Nanobody variants against an Actinomycetes DUF222 domain-containing protein

The starting design is a nanobody that sits across a largely helical face of a DUF222 domain-containing protein from Actinomycetes, using all three CDR loops and part of its framework. All structures and outcomes here are computed, and none is confirmed by experiment.

Target sequence, possibly one domain of the protein: MPGAGYPEDAPLEDTMSTRADHGHELIPRPEPTPEALRAALAVVAPGRLTEMRAGKDEAFAKAVQWQSLSPVQSWVLLWARDIEIARRPDLSTRYVRARADLEHEDPLIAESALRDLGAVLDEAMNV

Starting design: QVQLVESGGGLVQAGDSLRLSCAASGRTFSYLYSGWFRQALGKEREFVAVIWSGSKFTYYTDSVKGRFTISRDNAKNTVYLQMNSLKPEDTAVYYCARRLQFDSPNFDGEESYDYWGQGTQVTVSS

Backbone model:
């Protein structure tokens, strides 16, 4: 996650306690609604806003076609997960590392990376 | 590359159960999603269920919730679809699919999946 490595450096002398909070958060966790997710994404990963909007349009079209809220619910779940990872540098660091190791030549490392990635995604989904 | 082979389809009566399997060959432990889709005669292919690799996340289309269960066995590189309380409306060719890329597309869209199996027929008679 570019830029996310720099912490919310507290103004002036007050950095030590923010570092230890529970894993630093760049923003509070948004409500799992389209508007709150869009607002959060605009802060943590604005370059993905076009992708988010296109996916929402597709999810809405499918919901009408299928007469079902399932596509909209899946869209919310996926973006809430990605925003959770992006807003928490501890999660984003683990995500990037696990992703890189999935292609490792050593199959033991690649298998471990898959488990690590799953753990990050489970934590981001907060179930 | 990755090859996916579905098995377990067949002809059953309404109320019966079937378990579909999707075995992958090749190097496949880097997938992000594994999903099931189905296509009834004369209809568009539709999403059924998804399971995330390495996590507890699963999701189902409304018409199968409570009846179908997706699961995985990573040691066997296999994903399953347990289908209980089958109805004639479940009659379709069932396809498994996998996404290997690490971006975040909608998991219920066909375009989000990189690899597809050949399909297995499930026919539910009344």
């Amino acid at each position: 996650m570019p830029g996310a490595g720099y912490p919310e450096d507290a103004p002036l002398e007050d950095t030590m306690s923010t570092r230890a909070d529970h894993g630093h958060e760049l923003i509070p966790r948004p409500e799992p609604t389209p508007e709150a997710l869009r607002a959060a994404l605009a802060v943590v990963a604005p370059g993905r806003l076009t992708e988010m909007r296109a996916g929402k349009d597709e999810a809405f079209a499918k919901a009408v076609q299928w007469q079902s809220l399932s596509p909209v619910q899946s869209w919310v779940l996926l973006w809430a997960r990605d925003i959770e990872i992006a807003r928490r540098p501890d999660l984003s660091t683990r995500y990037v590392r696990a992703r890189a190791d999935l292609e490792h030549e050593d199959p033991l490392i690649a298998e471990s990376a898959l488990r690590d990635l799953g753990a990050v995604l489970d934590e981001a989904m907060n179930v | 590359q990755v090859q996916l082979v579905e098995s377990g389809g067949g002809l059953v009566q309404a109320g019966d159960s079937l378990r579909l399997s999707c075995a992958a060959s090749g190097r496949t432990f880097s997938y992000l999603y594994s999903g099931w889709f189905r296509q009834a005669l004369g209809k568009e292919r539709e999403f059924v269920a998804v399971i995330w690799s390495g996590s507890k996340f699963t999701y189902y289309t409304d018409s199968v919730k409570g009846r179908f269960t997706i699961s995985r066995d990573n040691a066997k590189n296999t994903v399953y679809l347990q289908m209980n309380s089958l109805k004639p409306e479940d009659t379709a060719v069932y396809y498994c699919a996998r996404r290997l890329q690490f971006d975040s597309p909608n998991f219920d869209g066909e375009e989000s999946y990189d690899y597809w199996g050949q399909g297995t027929q499930v026919t539910v008679s009344s």

Numbering is sequential along each chain and follows no antibody scheme. In CDR2, Trp52 rests on target Leu121, Phe57 on target Leu77 and Met125, and Tyr59 along the target helix from Ser70 to Leu77. In CDR3, Asp108 forms a salt bridge with target Lys62. CDR1 reaches target Arg81 through Tyr33, while framework Phe47 lies against target Trp66.

The first variant, p.Tyr33Phe + p.Asp108Ser, is a poorer predicted binder than the start. It removes the hydroxyl that hydrogen bonds to target Arg81 and the carboxylate that engages target Lys62 and Ser74. No reliable pose emerges, and either loss could be responsible. The start remains the working design.

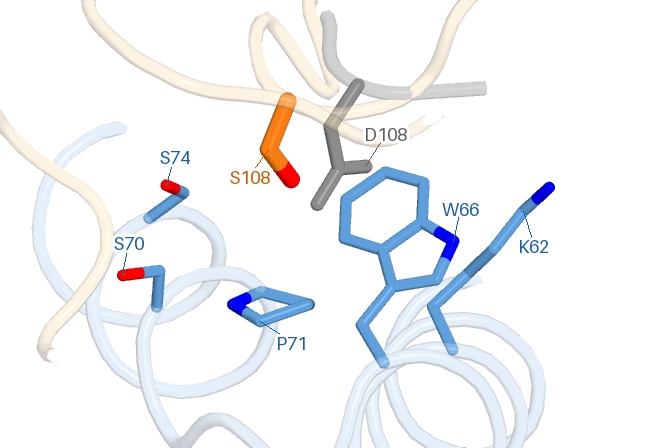
The p.Asp108Ser site, with the old side chain in gray, the new one in orange, and target residues including Lys62, Pro71 and Ser74 in blue. Each close-up shows one of several predicted models, with close polar atoms joined by dashes; a bond that most other predictions lack is treated as absent in the text.

Next, p.Ser30Arg + p.Gln101Leu is computed to be favorable and becomes the working design. In CDR1, Ser30 only grazes target Leu102, whereas Arg30 lies against target Ala110. In CDR3, Gln101 has no consistent partner, but Leu101 meets target Leu102 and Glu103, and its backbone hydrogen bonds to target Arg99. The added packing may outweigh the contacts that binder Phe102 and Phe107 lose, though neither mutation can be credited alone.

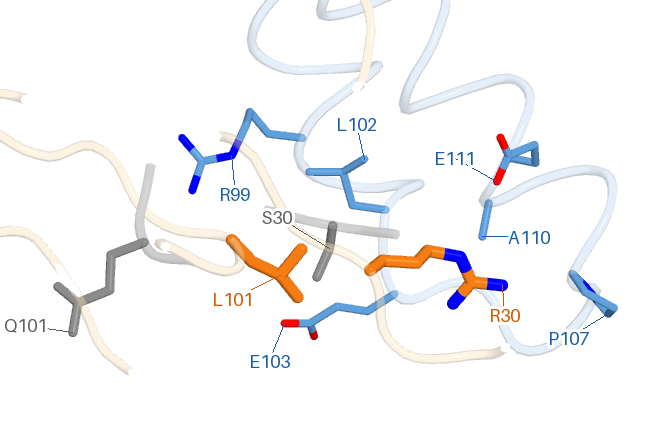
The p.Ser30Arg + p.Gln101Leu sites with target Arg99, Leu102, Glu103 and Ala110.

With p.Gly54Arg in CDR2, predicted affinity is far lower, and the mutation is set aside. The glycine lightly brushes target Leu114, Arg115, Gly118 and Ala119. The arginine variant cannot be placed with confidence, so its contacts offer no explanation.

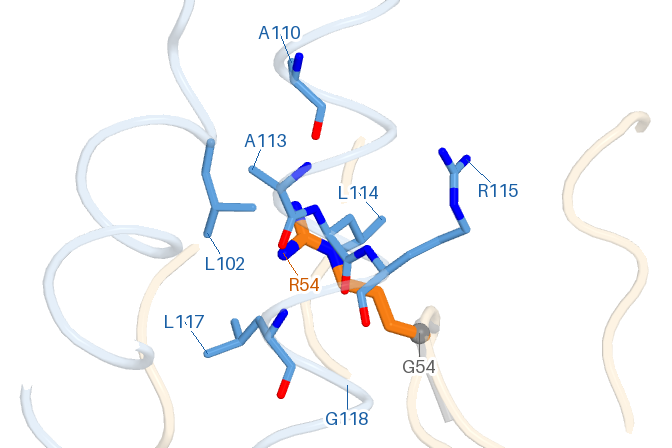
The p.Gly54Arg variant laid onto the earlier pose, near target Leu114, Arg115 and Gly118.

The CDR3 pair p.Leu101Asn + p.Asp103Arg leaves predicted affinity about the same and is not kept. Asn101 gives up the leucine's contacts except for a glancing one with target Glu103. Arg103 loses the aspartate's hydrogen bond to target Tyr95 and scarcely reaches target Glu51. Gains elsewhere may compensate, including binder Arg30 bonding to the backbone of target Leu102 and binder Phe102 returning to target Arg99.

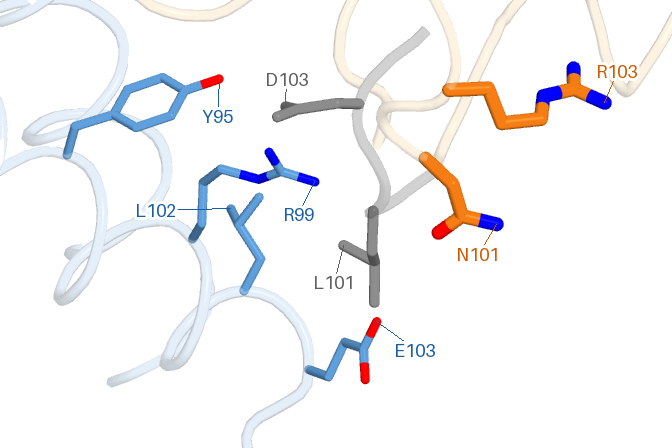
The p.Leu101Asn + p.Asp103Arg sites with target Tyr95, Arg99, Leu102 and Glu103.

In CDR2, p.Tyr59Phe is predicted to stabilize the complex and joins the working design. The tyrosine hydrogen bonds to target Gln73 and the backbone of target Ser70. Phenylalanine lacks the hydroxyl but packs against both, while staying on target Ser74 and Leu77, and binder Phe107 regains target Leu78. The ring seems to matter more than the bonds, perhaps because they do not repay the cost of stripping water from the hydroxyl.

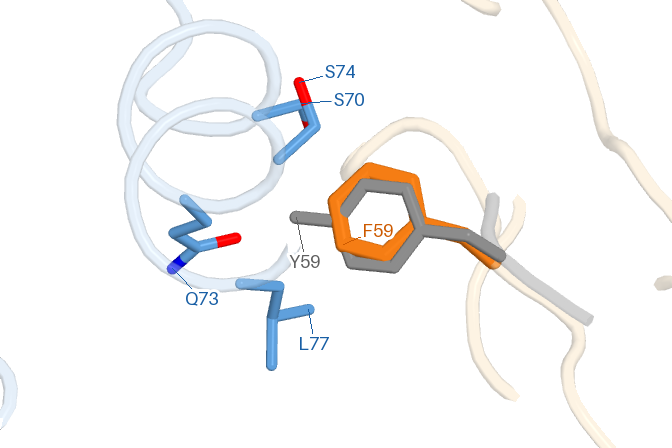
The p.Tyr59Phe site with target Ser70, Gln73, Ser74 and Leu77.

The variant p.Asp103Phe + p.Ser104Phe is strongly disfavored by the calculation. In the current working design, CDR3 Asp103 forms a salt bridge with target Arg81, although it also lies near the like-charged target Asp82. Phe103 hardly reaches target Arg99, and Phe104, like the serine, finds no steady partner. The pair appears to trade a charge interaction for hydrophobic surface with little to cover.

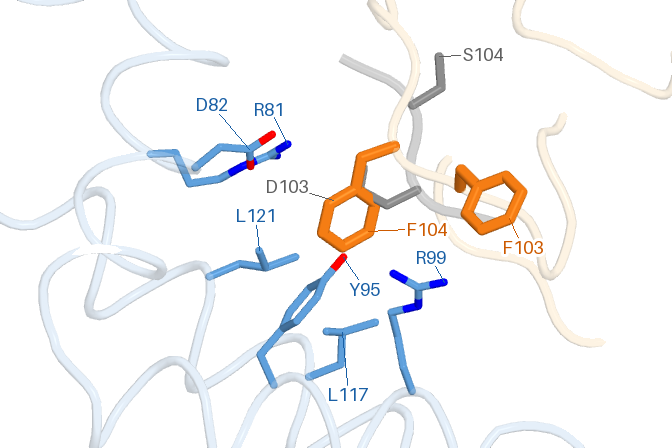
The p.Asp103Phe + p.Ser104Phe sites with target Arg81, Asp82, Tyr95 and Arg99.

Reversing a CDR3 charge with p.Asp108Lys gives a far poorer predicted binder. The aspartate pairs with target Lys62 and hydrogen bonds to target Ser74. Lysine would put a positive charge beside another, so repulsion is a plausible cause, though there is no trustworthy pose to confirm it.

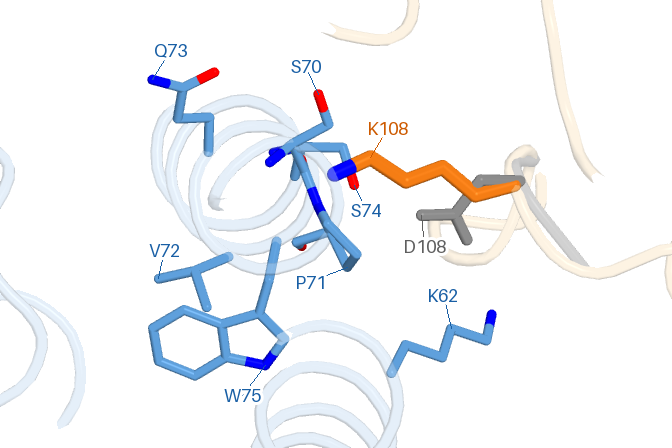
The p.Asp108Lys variant laid onto the earlier pose, near target Lys62, Pro71 and Ser74.

The CDR2 mutation p.Trp52Asp is computed to be highly unfavorable. Tryptophan covers target Leu121 with a broad ring, and the aspartate variant has no dependable placement. A small, charged side chain probably cannot replace that hydrophobic contact.

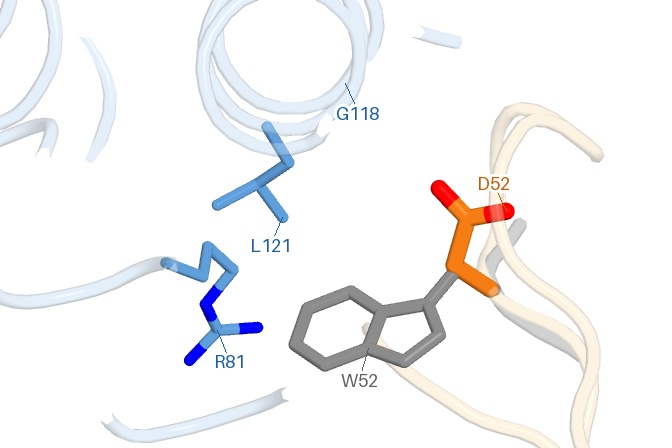
The p.Trp52Asp variant laid onto the earlier pose, near target Arg81, Gly118 and Leu121.

Predicted affinity is lower with p.Ser112Lys in CDR3. Neither side chain makes steady contact with the target, so the effect looks indirect. Binder Lys56 loses target Asp122 and binder Asp108 loses its bond to target Ser74, while binder Leu32, Tyr33 and Trp52 gain contacts. These shifts do not clearly explain the result.

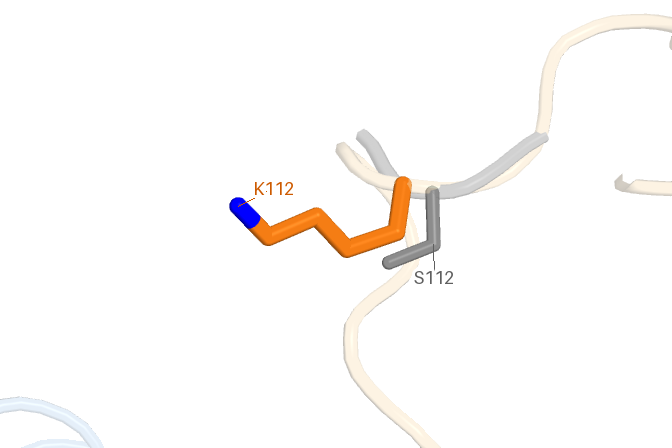
The p.Ser112Lys site, with no target residue close enough to be drawn.

Made on the current working design, p.Gly54Arg is favored by the calculation and is carried forward. Where glycine only skims the helix, arginine forms a salt bridge with target Glu111 and lies along target Leu114 and Arg115. Binder Arg30 also gains target Leu114. A long side chain with a charged tip appears to suit this patch. The same mutation fared far worse before p.Tyr59Phe was present, which may reflect a real dependence on background or uncertainty in the predicted pose.

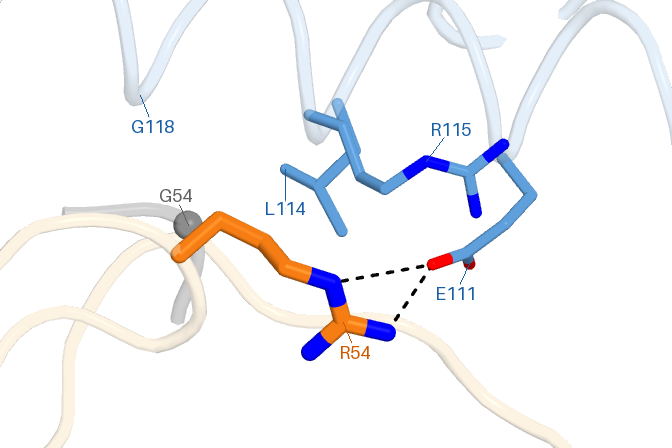
The p.Gly54Arg site with target Glu111, Leu114, Arg115 and Gly118.

In CDR3, p.Asp103Trp is predicted to destabilize the complex severely. The aspartate's salt bridge to target Arg81 and hydrogen bond to target Tyr95 disappear. Tryptophan instead meets target Gly55, Ala59, Ser74, Trp75 and Leu78, with the nanobody in a different pose. Extensive packing by one residue apparently does not make up for leaving the earlier arrangement.

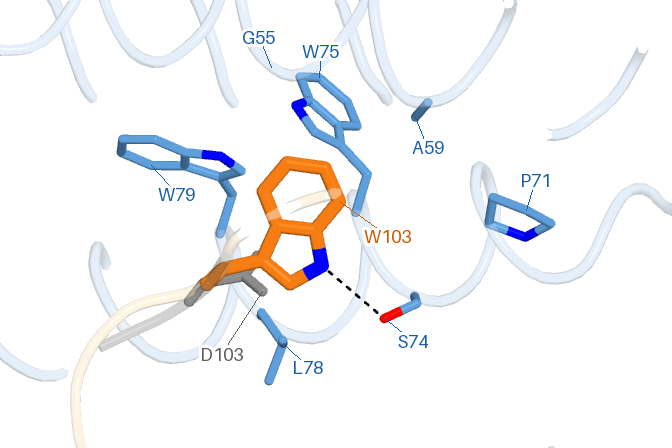
The p.Asp103Trp site, with the old binder laid onto the new pose, near target Ser74, Trp75 and Leu78.

The CDR2 variant p.Ser55Tyr is a much poorer predicted binder. Serine hydrogen bonds to target Asp122, whereas tyrosine lies on target Leu77 and Met125 in an altered pose. The original arrangement may depend on a small polar residue here.

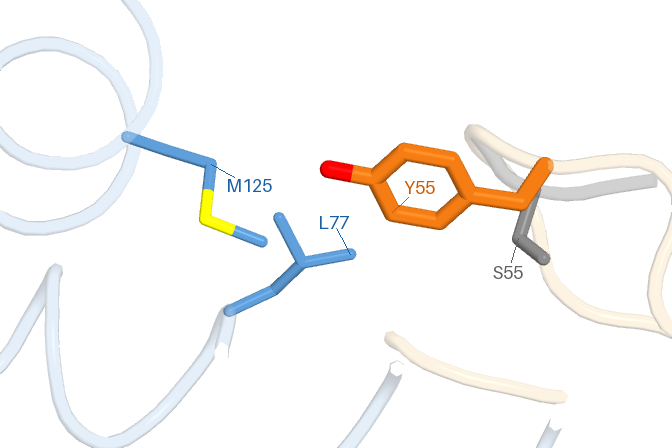
The p.Ser55Tyr site, with the old binder laid onto the new pose, near target Leu77 and Met125.

The combination p.Ser55Tyr + p.Asp108Glu is computed to be very unfavorable. It alters the partners of target Asp122, Lys62 and Ser74, and yields no reliable pose. Glutamate keeps the charge while adding length, but since p.Ser55Tyr is already very costly alone, its own effect is unknown.

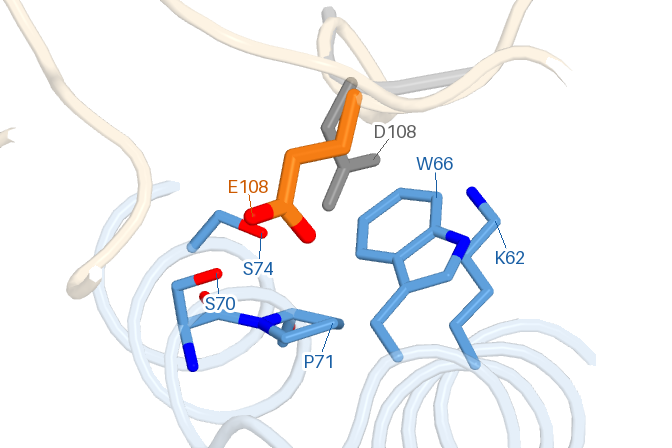
The p.Asp108Glu site, with the variant laid onto the earlier pose, near target Lys62 and Ser74.

For p.Arg54Gly + p.Phe57Met, both in CDR2, predicted affinity is far lower. The variant removes the salt bridge to target Glu111 and replaces the ring on target Leu77 and Met125 with a flexible chain. Its placement is uncertain. Earlier working designs dock with Gly54, which casts suspicion on the methionine, but no variant isolates it.

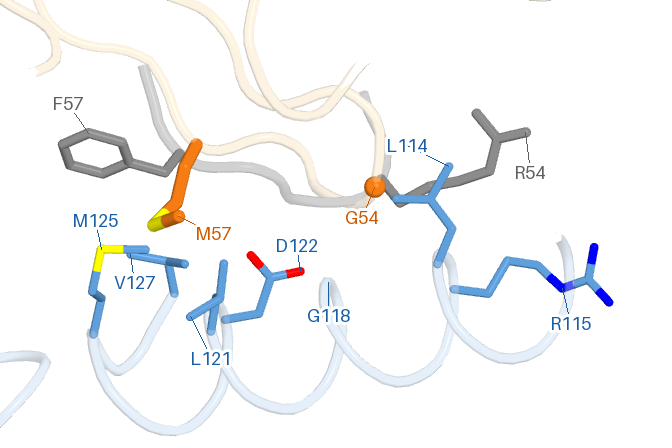
The p.Arg54Gly + p.Phe57Met variant laid onto the earlier pose, near target Leu114, Arg115 and Met125.

The mutation p.Arg54Tyr is computed to be roughly neutral, and the working design keeps arginine. Tyrosine replaces the salt bridge to target Glu111 with a hydrogen bond and still rests on target Leu114 and Arg115. This suggests that reach, packing and a hydrogen bond donor matter more here than positive charge.

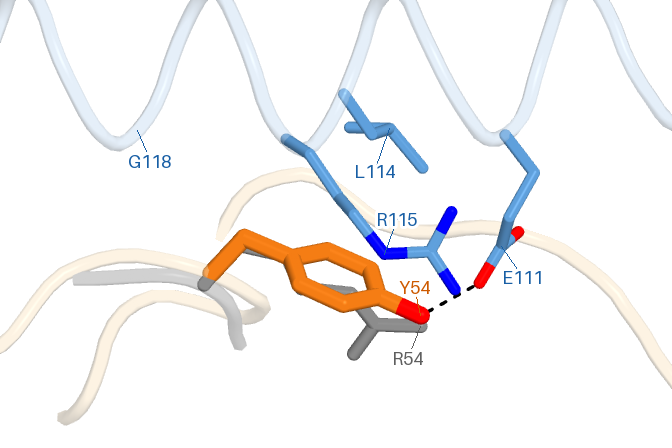
The p.Arg54Tyr site with target Glu111, Leu114, Arg115 and Gly118.

The pair p.Phe59Val + p.Asn106Ser is disfavored by the calculation. The pose changes, and Val59 meets target Trp66 and Pro71 in place of the phenylalanine's partners, target Ser70, Gln73, Ser74 and Leu77. In CDR3, Ser106 hydrogen bonds to target Glu58, which the asparagine only brushes. Valine may be too short to stand in for the ring, but the two effects cannot be separated.

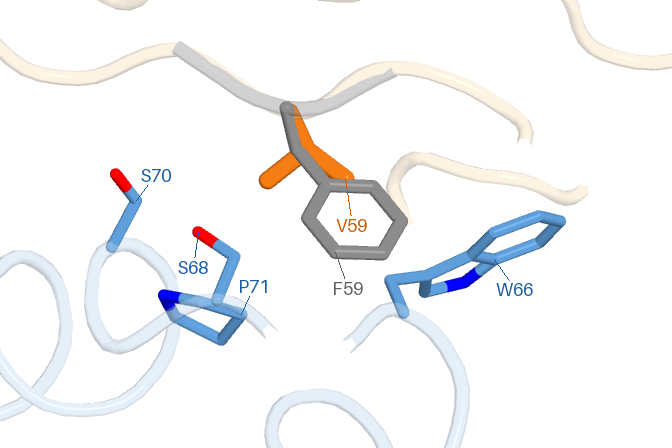
The p.Phe59Val site, with the old binder laid onto the new pose, near target Trp66 and Pro71.

On its own, p.Asn106Lys is predicted to destabilize the complex greatly. Asparagine makes only marginal contact with target Glu58 and Leu78, and the lysine variant has no convincing pose. A nearby acid does not guarantee a salt bridge. Crowding or a change in loop shape is possible, but the contacts do not settle the cause.

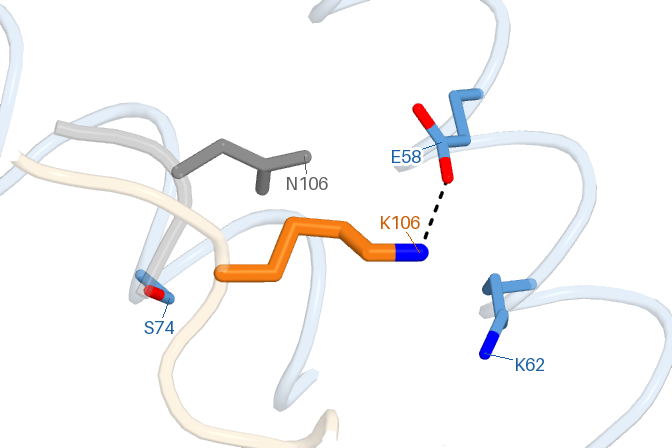
The p.Asn106Lys site with target Glu58, Lys62 and Ser74.

The best design overall carries p.Ser30Arg + p.Gly54Arg + p.Tyr59Phe + p.Gln101Leu. It is a far better predicted binder than the start, and its interface is modelled with confidence.

Final design: QVQLVESGGGLVQAGDSLRLSCAASGRTFRYLYSGWFRQALGKEREFVAVIWSRSKFTFYTDSVKGRFTISRDNAKNTVYLQMNSLKPEDTAVYYCARRLLFDSPNFDGEESYDYWGQGTQVTVSS

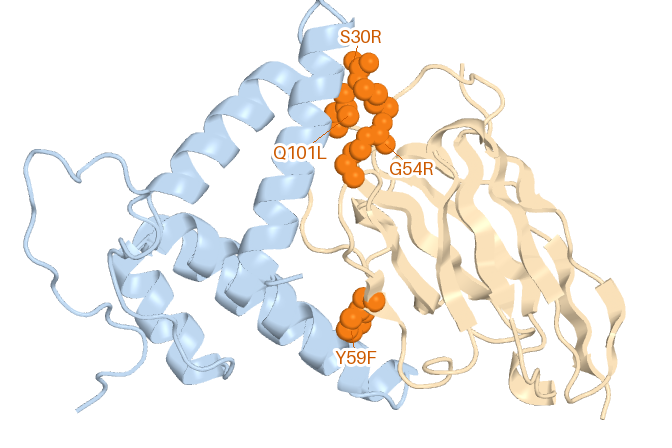
The whole final complex, with the target in pale blue, the binder in pale orange and the side chains that differ from the start as orange spheres.

Against this target, the predictions favor a CDR2 that lays aromatic rings on the helices: Trp52 on target Leu121, Phe57 on target Leu77 and Met125, and Phe59, in preference to tyrosine, between target Ser70 and Leu77. Beside them, they favor a small Ser55 bonding to target Asp122 and, with Phe59 present, arginine or tyrosine at binder position 54 reaching target Glu111. Binder Arg30 and Leu101, favored as a pair, extend the packing, while the framework covers target Trp66 and bonds around target Ser70.

In CDR3, the predictions favor keeping Asp108 opposite target Lys62. Binder Asp103 suits target Arg81 and Tyr95, although arginine is tolerated there alongside p.Leu101Asn. The binder changes they argue against are aromatic residues at 55 or 103, aspartate at 52, and lysine at 106, 108 or 112. New local contacts deserve caution when the whole nanobody shifts to make them, since every variant that adopts a different pose is a poorer predicted binder.